Engineer: The target is a glycosyltransferase from an unclassified Nocardioides, possibly just one domain of it: MSAVVLALAGTDHHPFDRLVEWMDVAATRRADVRFVVQHGSAPPPRVAEGHAFLAHDVMVGLIQQSSVVVCHGGPGTIMDAREAGRVPLCMPRDPRLGEHVDDHQQRFVAVVGAVGLVRPIGTLEGLLAELDGGLAGGLHEGEPAAIDGTRQAARARAAAELDHLMSVRIPRPRRHRPTQLSGPM

The starting design is a 67-residue minibinder: MIKELKERLLKILKENNKDISEVIYEFMELYYYVEKVAKKYEDKKYKKELGKIQDELLEEVEKIQKK

The two are predicted to dock like this:
């Protein structure tokens, strides 16, 4: 079976052409590898296998099959990769290039990258080098059991705080505004 | 109420005697949890307020990293 590299650009309205283009460079160099690119609002790749959208269960299955996962700096996508046991190569969107509204992804990736939760990617050469390493069996799988315990504890604390939030009653999401009364609901 | 949630989550990050790695792992879990809560609501005002909590969590971790 051919090795798989999955790249996830995310679904933000700002296109992430740069990621898609870099994955096509990689796919051209490694015709022996199946490159799958979820490209969102960017034009599809010319060489790699493109999907504008992936259903979440399909995406998770592809992450699990992949030797290497490349993703944008979206926290949800990062967590999906890590829950599937992968340390993703993470290329944050850059607002200076029109890829995002602000620098949120860059800041998020810098924080979590400092402890190895992701591997930050900032250059095409860096991406190609990390891909070569990962395809040779070099990318590390998920964290040891001790890290999983820390994640479980943090999730338990968040859930306990949610229980408190629910007891103080967050208004229902139906555009609740005090002045908007337009008939029986 | 949203303010109370924010205060509680920030308190978790500020707990004493944790190394920076533990803080960052907690940060990521709390951030993701708020994101999942926000997806349950259609009210744009509440989604925006939950997003502000995420912004403040990130700012707090960045502050802690500088120490």
């Amino acid at each position: 079976m051919s090795a798989v590299v999955l790249a996830l650009a995310g679904t933000d309205h700002h296109p992430f052409d740069r990621l898609v283009e870099w994955m096509d460079v990689a796919a051209t160099r490694r015709a022996d590898v199946r490159f799958v690119v979820q490209h969102g609002s960017a034009p599809p790749p010319r060489v790699a296998e493109g999907h504008a959208f992936l259903a979440h269960d399909v995406m998770v299955g592809l992450i699990q099959q992949s030797s290497v996962v490349v993703c944008h700096g979206g926290p949800g996508t990062i967590m999906d990769a890590r829950e599937a046991g992968r340390v993703p190569l993470c290329m944050p969107r850059d607002p200076r290039l029109g890829e995002h509204v602000d620098d949120h992804q860059q800041r998020f990736v810098a924080v979590v990258g400092a402890v190895g939760l992701v591997r930050p990617i900032g250059t095409l050469e860096g991406l190609l080098a990390e891909l070569d390493g990962g395809l040779a069996g070099g990318l590390h799988e998920g964290e040891p059991a001790a890290i999983d315990g820390t994640r479980q504890a943090a999730r338990a604390r968040a859930a306990a705080e949610l229980d408190h939030l629910m007891s103080v009653r967050i208004p229902r999401p139906r555009r609740h505004r005090p002045t908007q009364l337009s008939g029986p609901m | 109420m949203i303010k109370e949630l924010k205060e509680r989550l920030l308190k978790i990050l500020k707990e004493n005697n944790k190394d920076i790695s533990e803080v960052i792992y907690e940060f990521m879990e709390l951030y993701y949890y708020v994101e999942k809560v926000a997806k349950k609501y259609e009210d744009k005002k509440y989604k925006k307020e939950l997003g502000k909590i995420q912004d403040e969590l990130l700012e707090e971790v960045e502050k802690i990293q500088k120490k």

How does it sit?

Analyst: Every structure and outcome here comes from computation, not experiment. The binder has three helices. The second lays Ile24, Phe27, Met28, Tyr31 and Tyr32 over a largely hydrophobic target patch that includes Pro75, Met79, Phe108 and Val111, while its Glu29 pairs with the target's Arg151 and Arg155. The first helix runs along the target's Glu161 and Leu165, and the third meets the target's Arg107 and Val111.

Engineer: Take E42K. The binder's Glu42 is in a loop, with no steady target contact. Is the mutant a predicted upgrade or downgrade?

Analyst: Neither; a sideways move. Lys42 finds no lasting partner either, so reversing the charge probably matters little. The starting design remains the incumbent, our best so far.

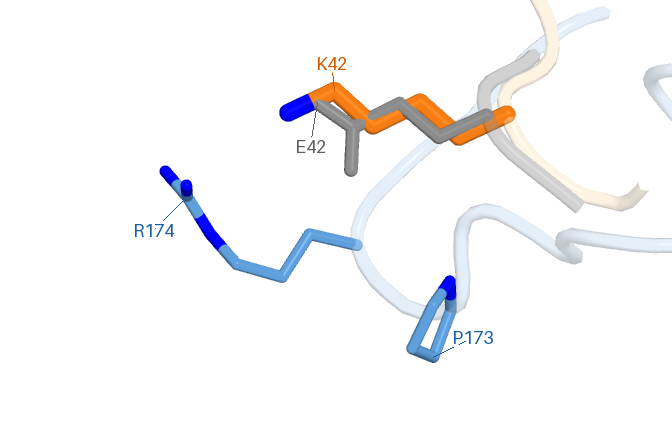
E42K near the target's Pro173 and Arg174, with the old side chain gray, the new one orange and target residues blue. Throughout, dashed lines are the polar contacts of just the one model drawn; only those that persist from model to model count as bonds in the text.

Engineer: I2T changes a first-helix residue that also lacks steady target contact. Characterise the predicted binding.

Analyst: Essentially unchanged, so the incumbent stays. The smaller, polar Thr2 does not engage the target either. A few contacts elsewhere lapse, including the binder's Ile12 against the target's Arg157, at no evident cost.

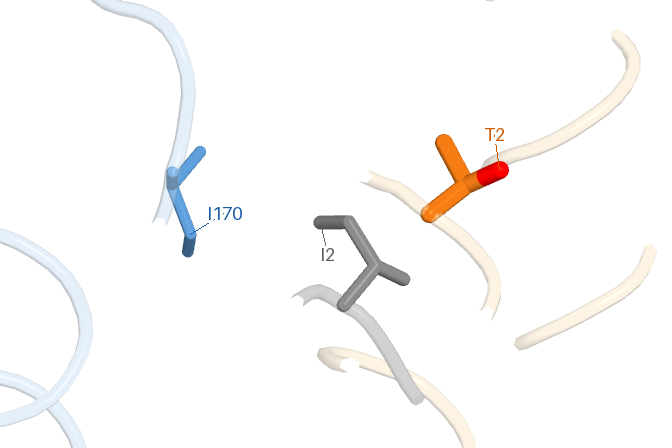
I2T, shown with the target's Ile170.

Engineer: Now Y33L+Y46T+Q65M. In the second helix, Tyr33 rests on the target's Ala158, Ala159 and Leu162. In the third, Tyr46 touches the target's Ile170, and Gln65 its Val111. The predicted effect on binding?

Analyst: Positive, and this becomes the incumbent. Leu33 keeps the target's Ala158 and Leu162, Thr46 loses steady contact, and Met65 lies on the target's Val111, joined by the binder's Val61. Leucine and methionine may suit these nonpolar surfaces better, but no single mutation can take the credit.

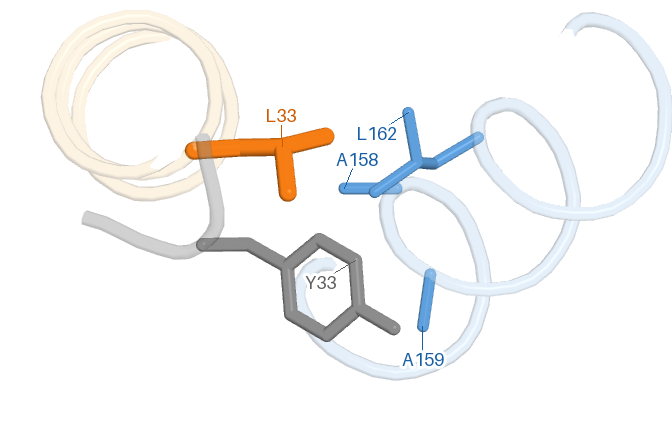
Y33L against the target's Ala158, Ala159 and Leu162.

Engineer: How does L5K affect the computed favourability of binding? Leu5, in the first helix, leans on the target's Leu165.

Analyst: It is about the same, and the mutation is not kept. Lys5 still touches the target's Leu165 and hydrogen-bonds to the backbone of its His164. Lysine's long hydrocarbon stem can plausibly stand in for leucine.

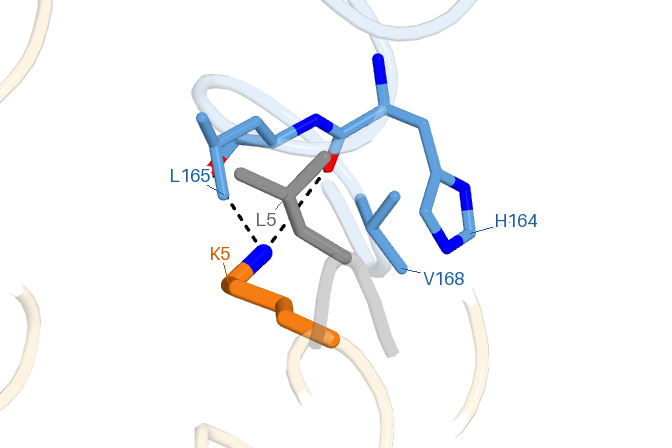
L5K beside the target's His164, Leu165 and Val168.

Engineer: In the third helix, Glu62 forms a salt bridge with the target's Arg107. What would you expect E62D to do to binding strength?

Analyst: Probably weaken it greatly, so the incumbent stands. Asp62 loses the bridge and only grazes the target's Val111, while the binder's Ile24 slips off the target's Val111 and Val112. The charge is unchanged, but a side chain one carbon shorter apparently cannot reach the arginine.

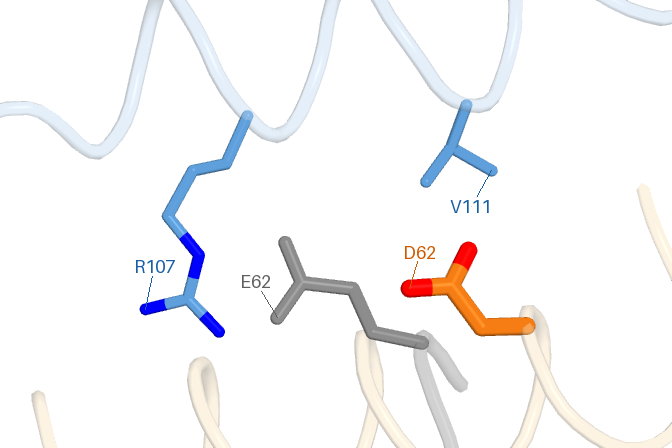
E62D with the target's Arg107 and Val111.

Engineer: Consider E22F+Y41Q+L58R. Second-helix Glu22 touches the target's Thr150, loop residue Tyr41 brushes its Met166 and Pro171, and third-helix Leu58 rests on its Arg107. Upgrade or downgrade, as modelled?

Analyst: A large downgrade, and it is dropped. Phe22 keeps the target's Thr150, Gln41 has no steady contact, and Arg58 leaves the target's Arg107, just skimming its His104. Placing a positive charge near that arginine may be unfavourable, though the three mutations cannot be separated.

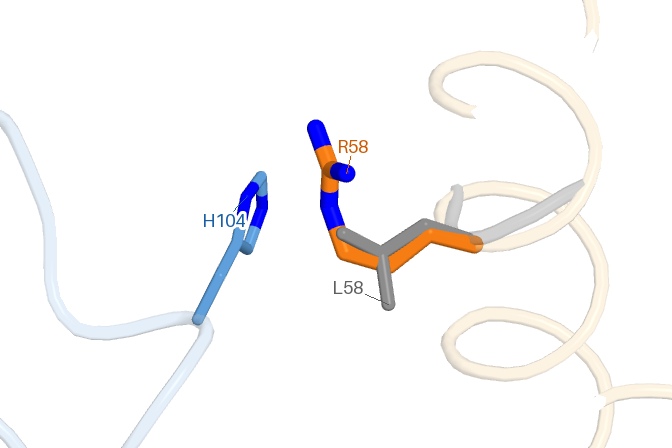
L58R near the target's His104, with the old binder laid onto the new pose.

Engineer: What about F27Q+E29D+E62Q? Second-helix Phe27 sits on the target's Phe108 and Val111. Glu29 bridges to the target's Arg151 and Arg155, and Glu62 to its Arg107. Characterise the predicted binding.

Analyst: Severely impaired, so the incumbent holds. The mutant has no reliable placement on the target, leaving no contacts to interpret. Making a hydrophobic contact polar, shortening one acid and neutralising another could each contribute.

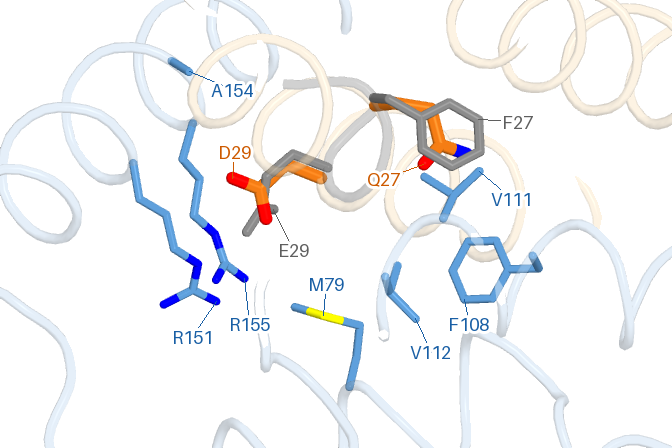
E29D and F27Q, with target residues including Phe108, Val111, Arg151 and Arg155.

Engineer: Then L5A+Y41A+L58Y. Leu5 touches the target's Leu165, Tyr41 grazes its Met166 and Pro171, and Leu58 lies against its Arg107. A verdict on the predicted effect?

Analyst: Negative, and strongly so; it is set aside. Again the binding arrangement is too uncertain to read. The alanines remove packing surface and tyrosine may crowd position 58, but both explanations are conjecture.

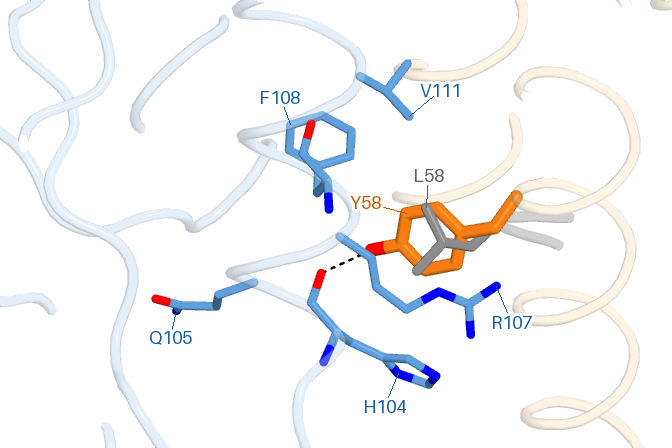
L58Y among the target's His104, Arg107, Phe108 and Val111.

Engineer: Try F27L alone, replacing the ring that meets the target's Phe108 and Val111. What happens to the modelled favourability of binding?

Analyst: It goes down sharply, and Phe27 stays. Leu27 keeps the target's Val111 but loses its Phe108. A new salt bridge from the binder's Asp55 to the target's Arg107 does not compensate. Hydrophobicity alone seems insufficient here; the ring's size and flat face probably matter.

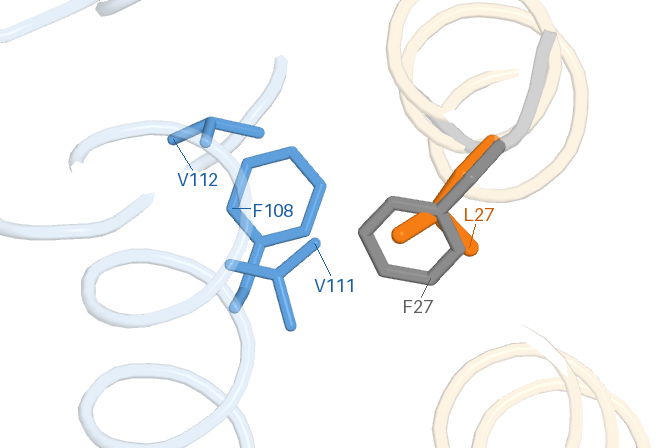
F27L facing the target's Phe108, Val111 and Val112.

Engineer: And F27L+Y31I+D55T? Besides Phe27's contacts, second-helix Tyr31 covers the target's Pro75 and Phe108, and third-helix Asp55 hydrogen-bonds to its His104. What do you expect for binding strength?

Analyst: Probably weaker, though by less than with F27L alone, and it is not kept. Leu27 now touches the target's Phe108 instead of its Val111. Ile31 retains both of tyrosine's partners, and Thr55 meets the target's His104 without the hydrogen bond. Repacking may soften the loss, but leucine still fails to span both of phenylalanine's contacts.

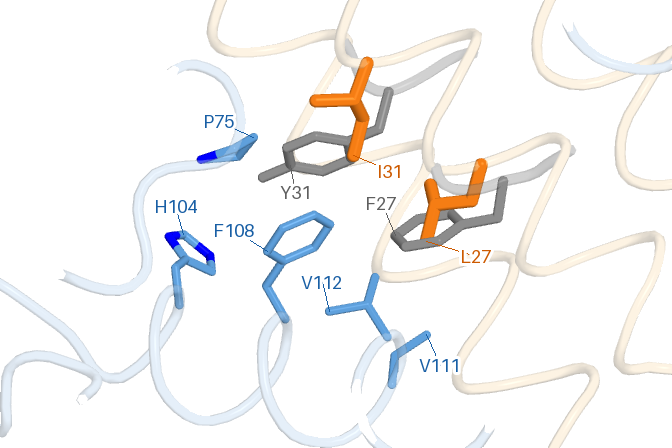
Y31I and F27L, with the target's Pro75, His104, Phe108 and Val111.

Engineer: E35R reverses a charge in the second helix, where Glu35 touches the target's Pro75. Do the predictions make it an upgrade or a downgrade?

Analyst: An upgrade, and the new incumbent. Arg35 lies along the target's Gly76 and Met79 and forms a salt bridge with its Asp80. The binder's Phe27 also gains the target's Val112, although Glu29 loses its bridge to the target's Arg151. The benefit likely comes from offering that aspartate an opposite charge on a long stem that also packs.

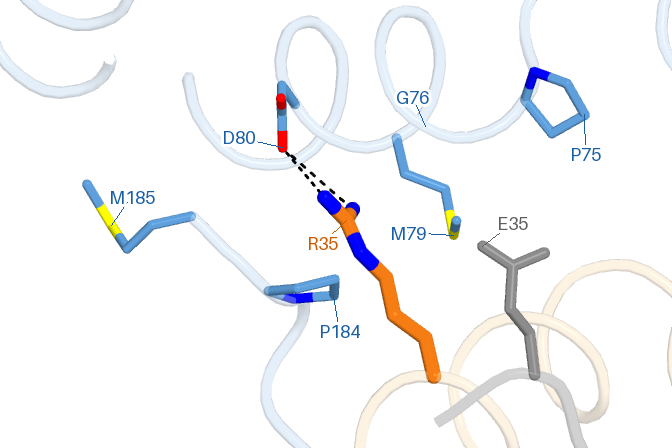
E35R with the target's Pro75, Gly76, Met79 and Asp80.

Engineer: E62Y replaces the glutamate that packs against and pairs with the target's Arg107. How would you characterise the computed binding?

Analyst: Heavily impaired, so Glu62 stays. Tyr62 makes only glancing contact with the target's Arg107 and Val111, and the binder's Phe27 loses the target's Val111 and Val112. Together with the aspartate result, this suggests the position needs both charge and reach.

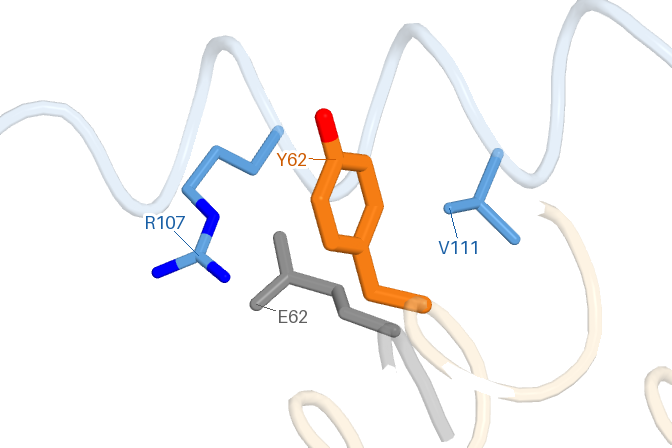
E62Y beside the target's Arg107 and Val111.

Engineer: Y25N+M28L+K36Q is all in the second helix. Tyr25 touches the target's Val115, Leu117, Thr150 and Arg151, and Met28 its Met79, Phe108 and Leu117. Lys36 has no steady partner. The predicted effect?

Analyst: Neutral, and the incumbent is retained. Asn25 gives up only the target's Val115, Leu28 keeps all of methionine's partners, and Gln36 stays unengaged. In this combination, position 25 seems to manage without a ring, and 28 accepts another hydrophobic side chain.

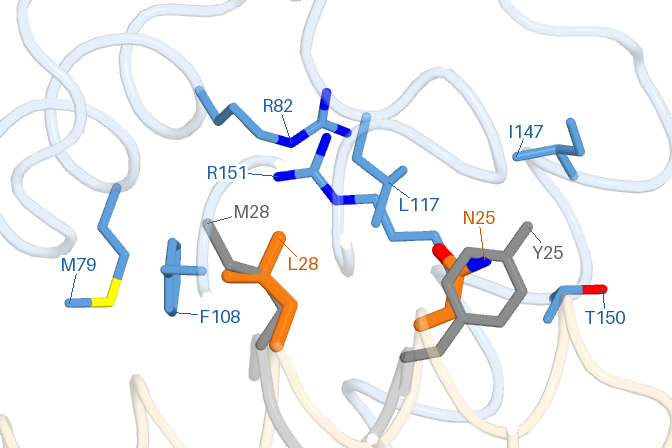
Y25N and M28L, with target residues including Met79, Phe108, Leu117 and Arg151.

Engineer: Now S21E+Y25E+I53L. Ser21 brushes the target's Val115, Tyr25 has the contacts just described, and third-helix Ile53 has no steady ones. How is the predicted favourability of binding affected?

Analyst: It goes down, and the mutant is dropped. Glu21 packs against the target's Val115, while Leu53 stays clear of the target. Glu25 bridges to the target's Arg151, but loses tyrosine's packing and sits near the target's Asp148. Since neutral asparagine was tolerated, repulsion from that acid is a plausible cause, though not an isolated one.

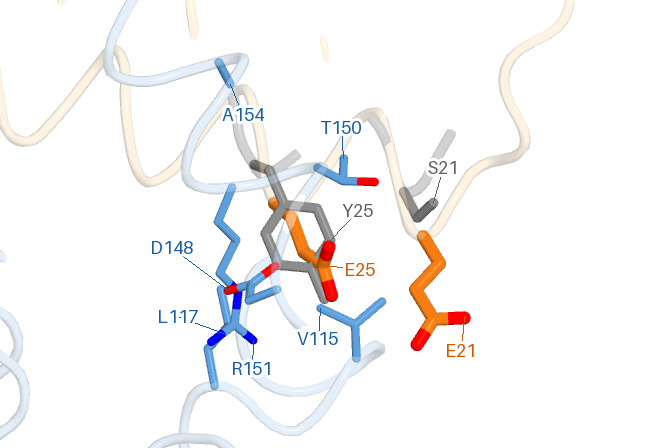
Y25E and S21E, with the target's Val115, Asp148 and Arg151.

Engineer: Take L9F+F27Y+K36H. First-helix Leu9 touches the target's Glu161, Phe27 contacts its Phe108, Val111 and Val112, and Lys36 has no steady partner. Your expectation for binding strength?

Analyst: Probably much weaker, so the incumbent stays. The binder shifts on the target. Phe9 keeps the target's Glu161 and His36 remains unengaged. Tyr27 retains the target's Phe108 but leaves both valines and hydrogen-bonds to its His104. The hydroxyl may draw the ring off its nonpolar seat, though the bulkier Phe9 could also drive the shift.

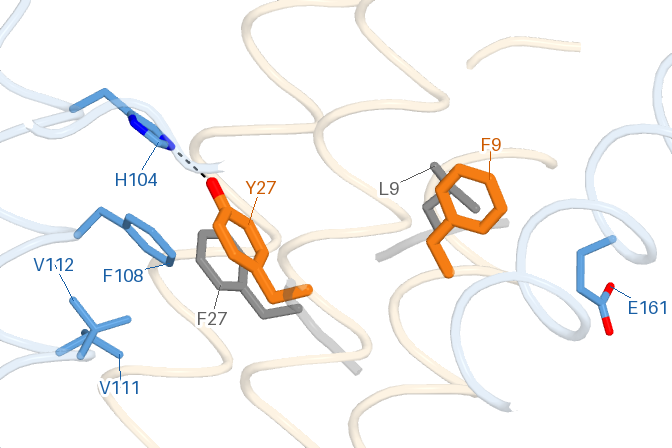
F27Y and L9F, with the target's His104, Phe108, Val111, Val112 and Glu161.

Engineer: M1L alters the binder's N-terminal residue, which rests on the target's Arg169. A predicted upgrade or downgrade?

Analyst: Neither, and Met1 is kept. Leu1 only skims that arginine, so this peripheral contact probably contributes little.

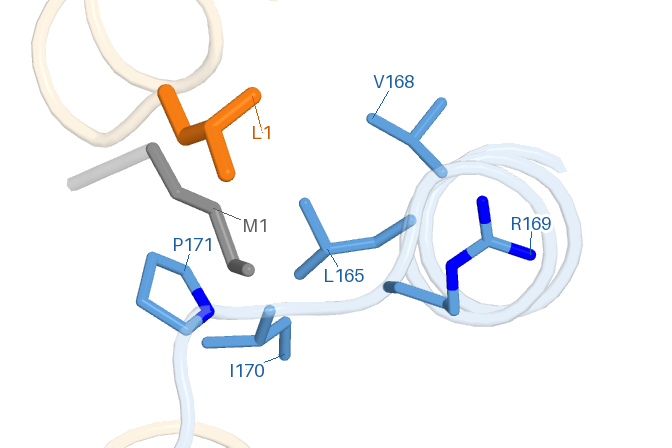
M1L near the target's Leu165, Arg169 and Ile170.

Engineer: Which design is best overall?

Analyst: The one carrying Y33L+E35R+Y46T+Q65M: MIKELKERLLKILKENNKDISEVIYEFMELYYLVRKVAKKYEDKKTKKELGKIQDELLEEVEKIMKK

It is predicted to bind better than the starting design, and its interface is modelled with confidence.

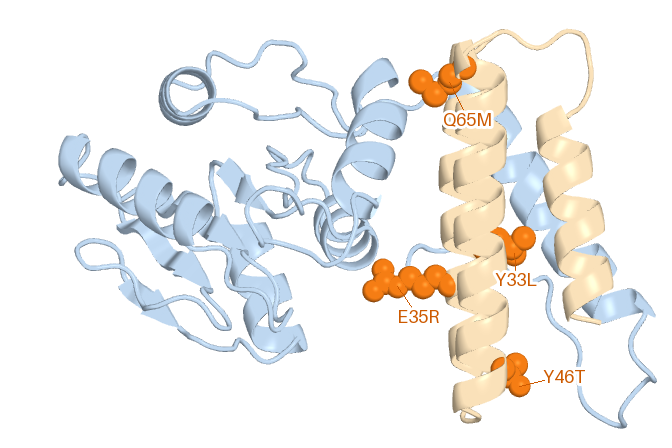
The final complex, with the target pale blue, the binder pale orange and side chains that differ from the start as orange spheres.

Engineer: So what does this target want from a binder?

Analyst: The predictions favour phenylalanine at binder position 27, spanning the target's Phe108, Val111 and Val112, with hydrophobic neighbours at 28 and 31. They favour glutamate at 62, long enough to reach the target's Arg107, and arginine at 35 to pair with its Asp80. Leu33 and Met65 fit nonpolar surfaces, though they are supported only jointly with Thr46. Leu58 and Glu29 are worth retaining, on the weaker evidence of combined mutations. Positions 1, 2, 5 and 42 look tolerant.

They argue against shortening or neutralising the acid at 62 and against shrinking the ring at 27. More tentatively, they disfavour polar groups at 27, arginine or tyrosine at 58, and an acid at 25, next to the target's Asp148.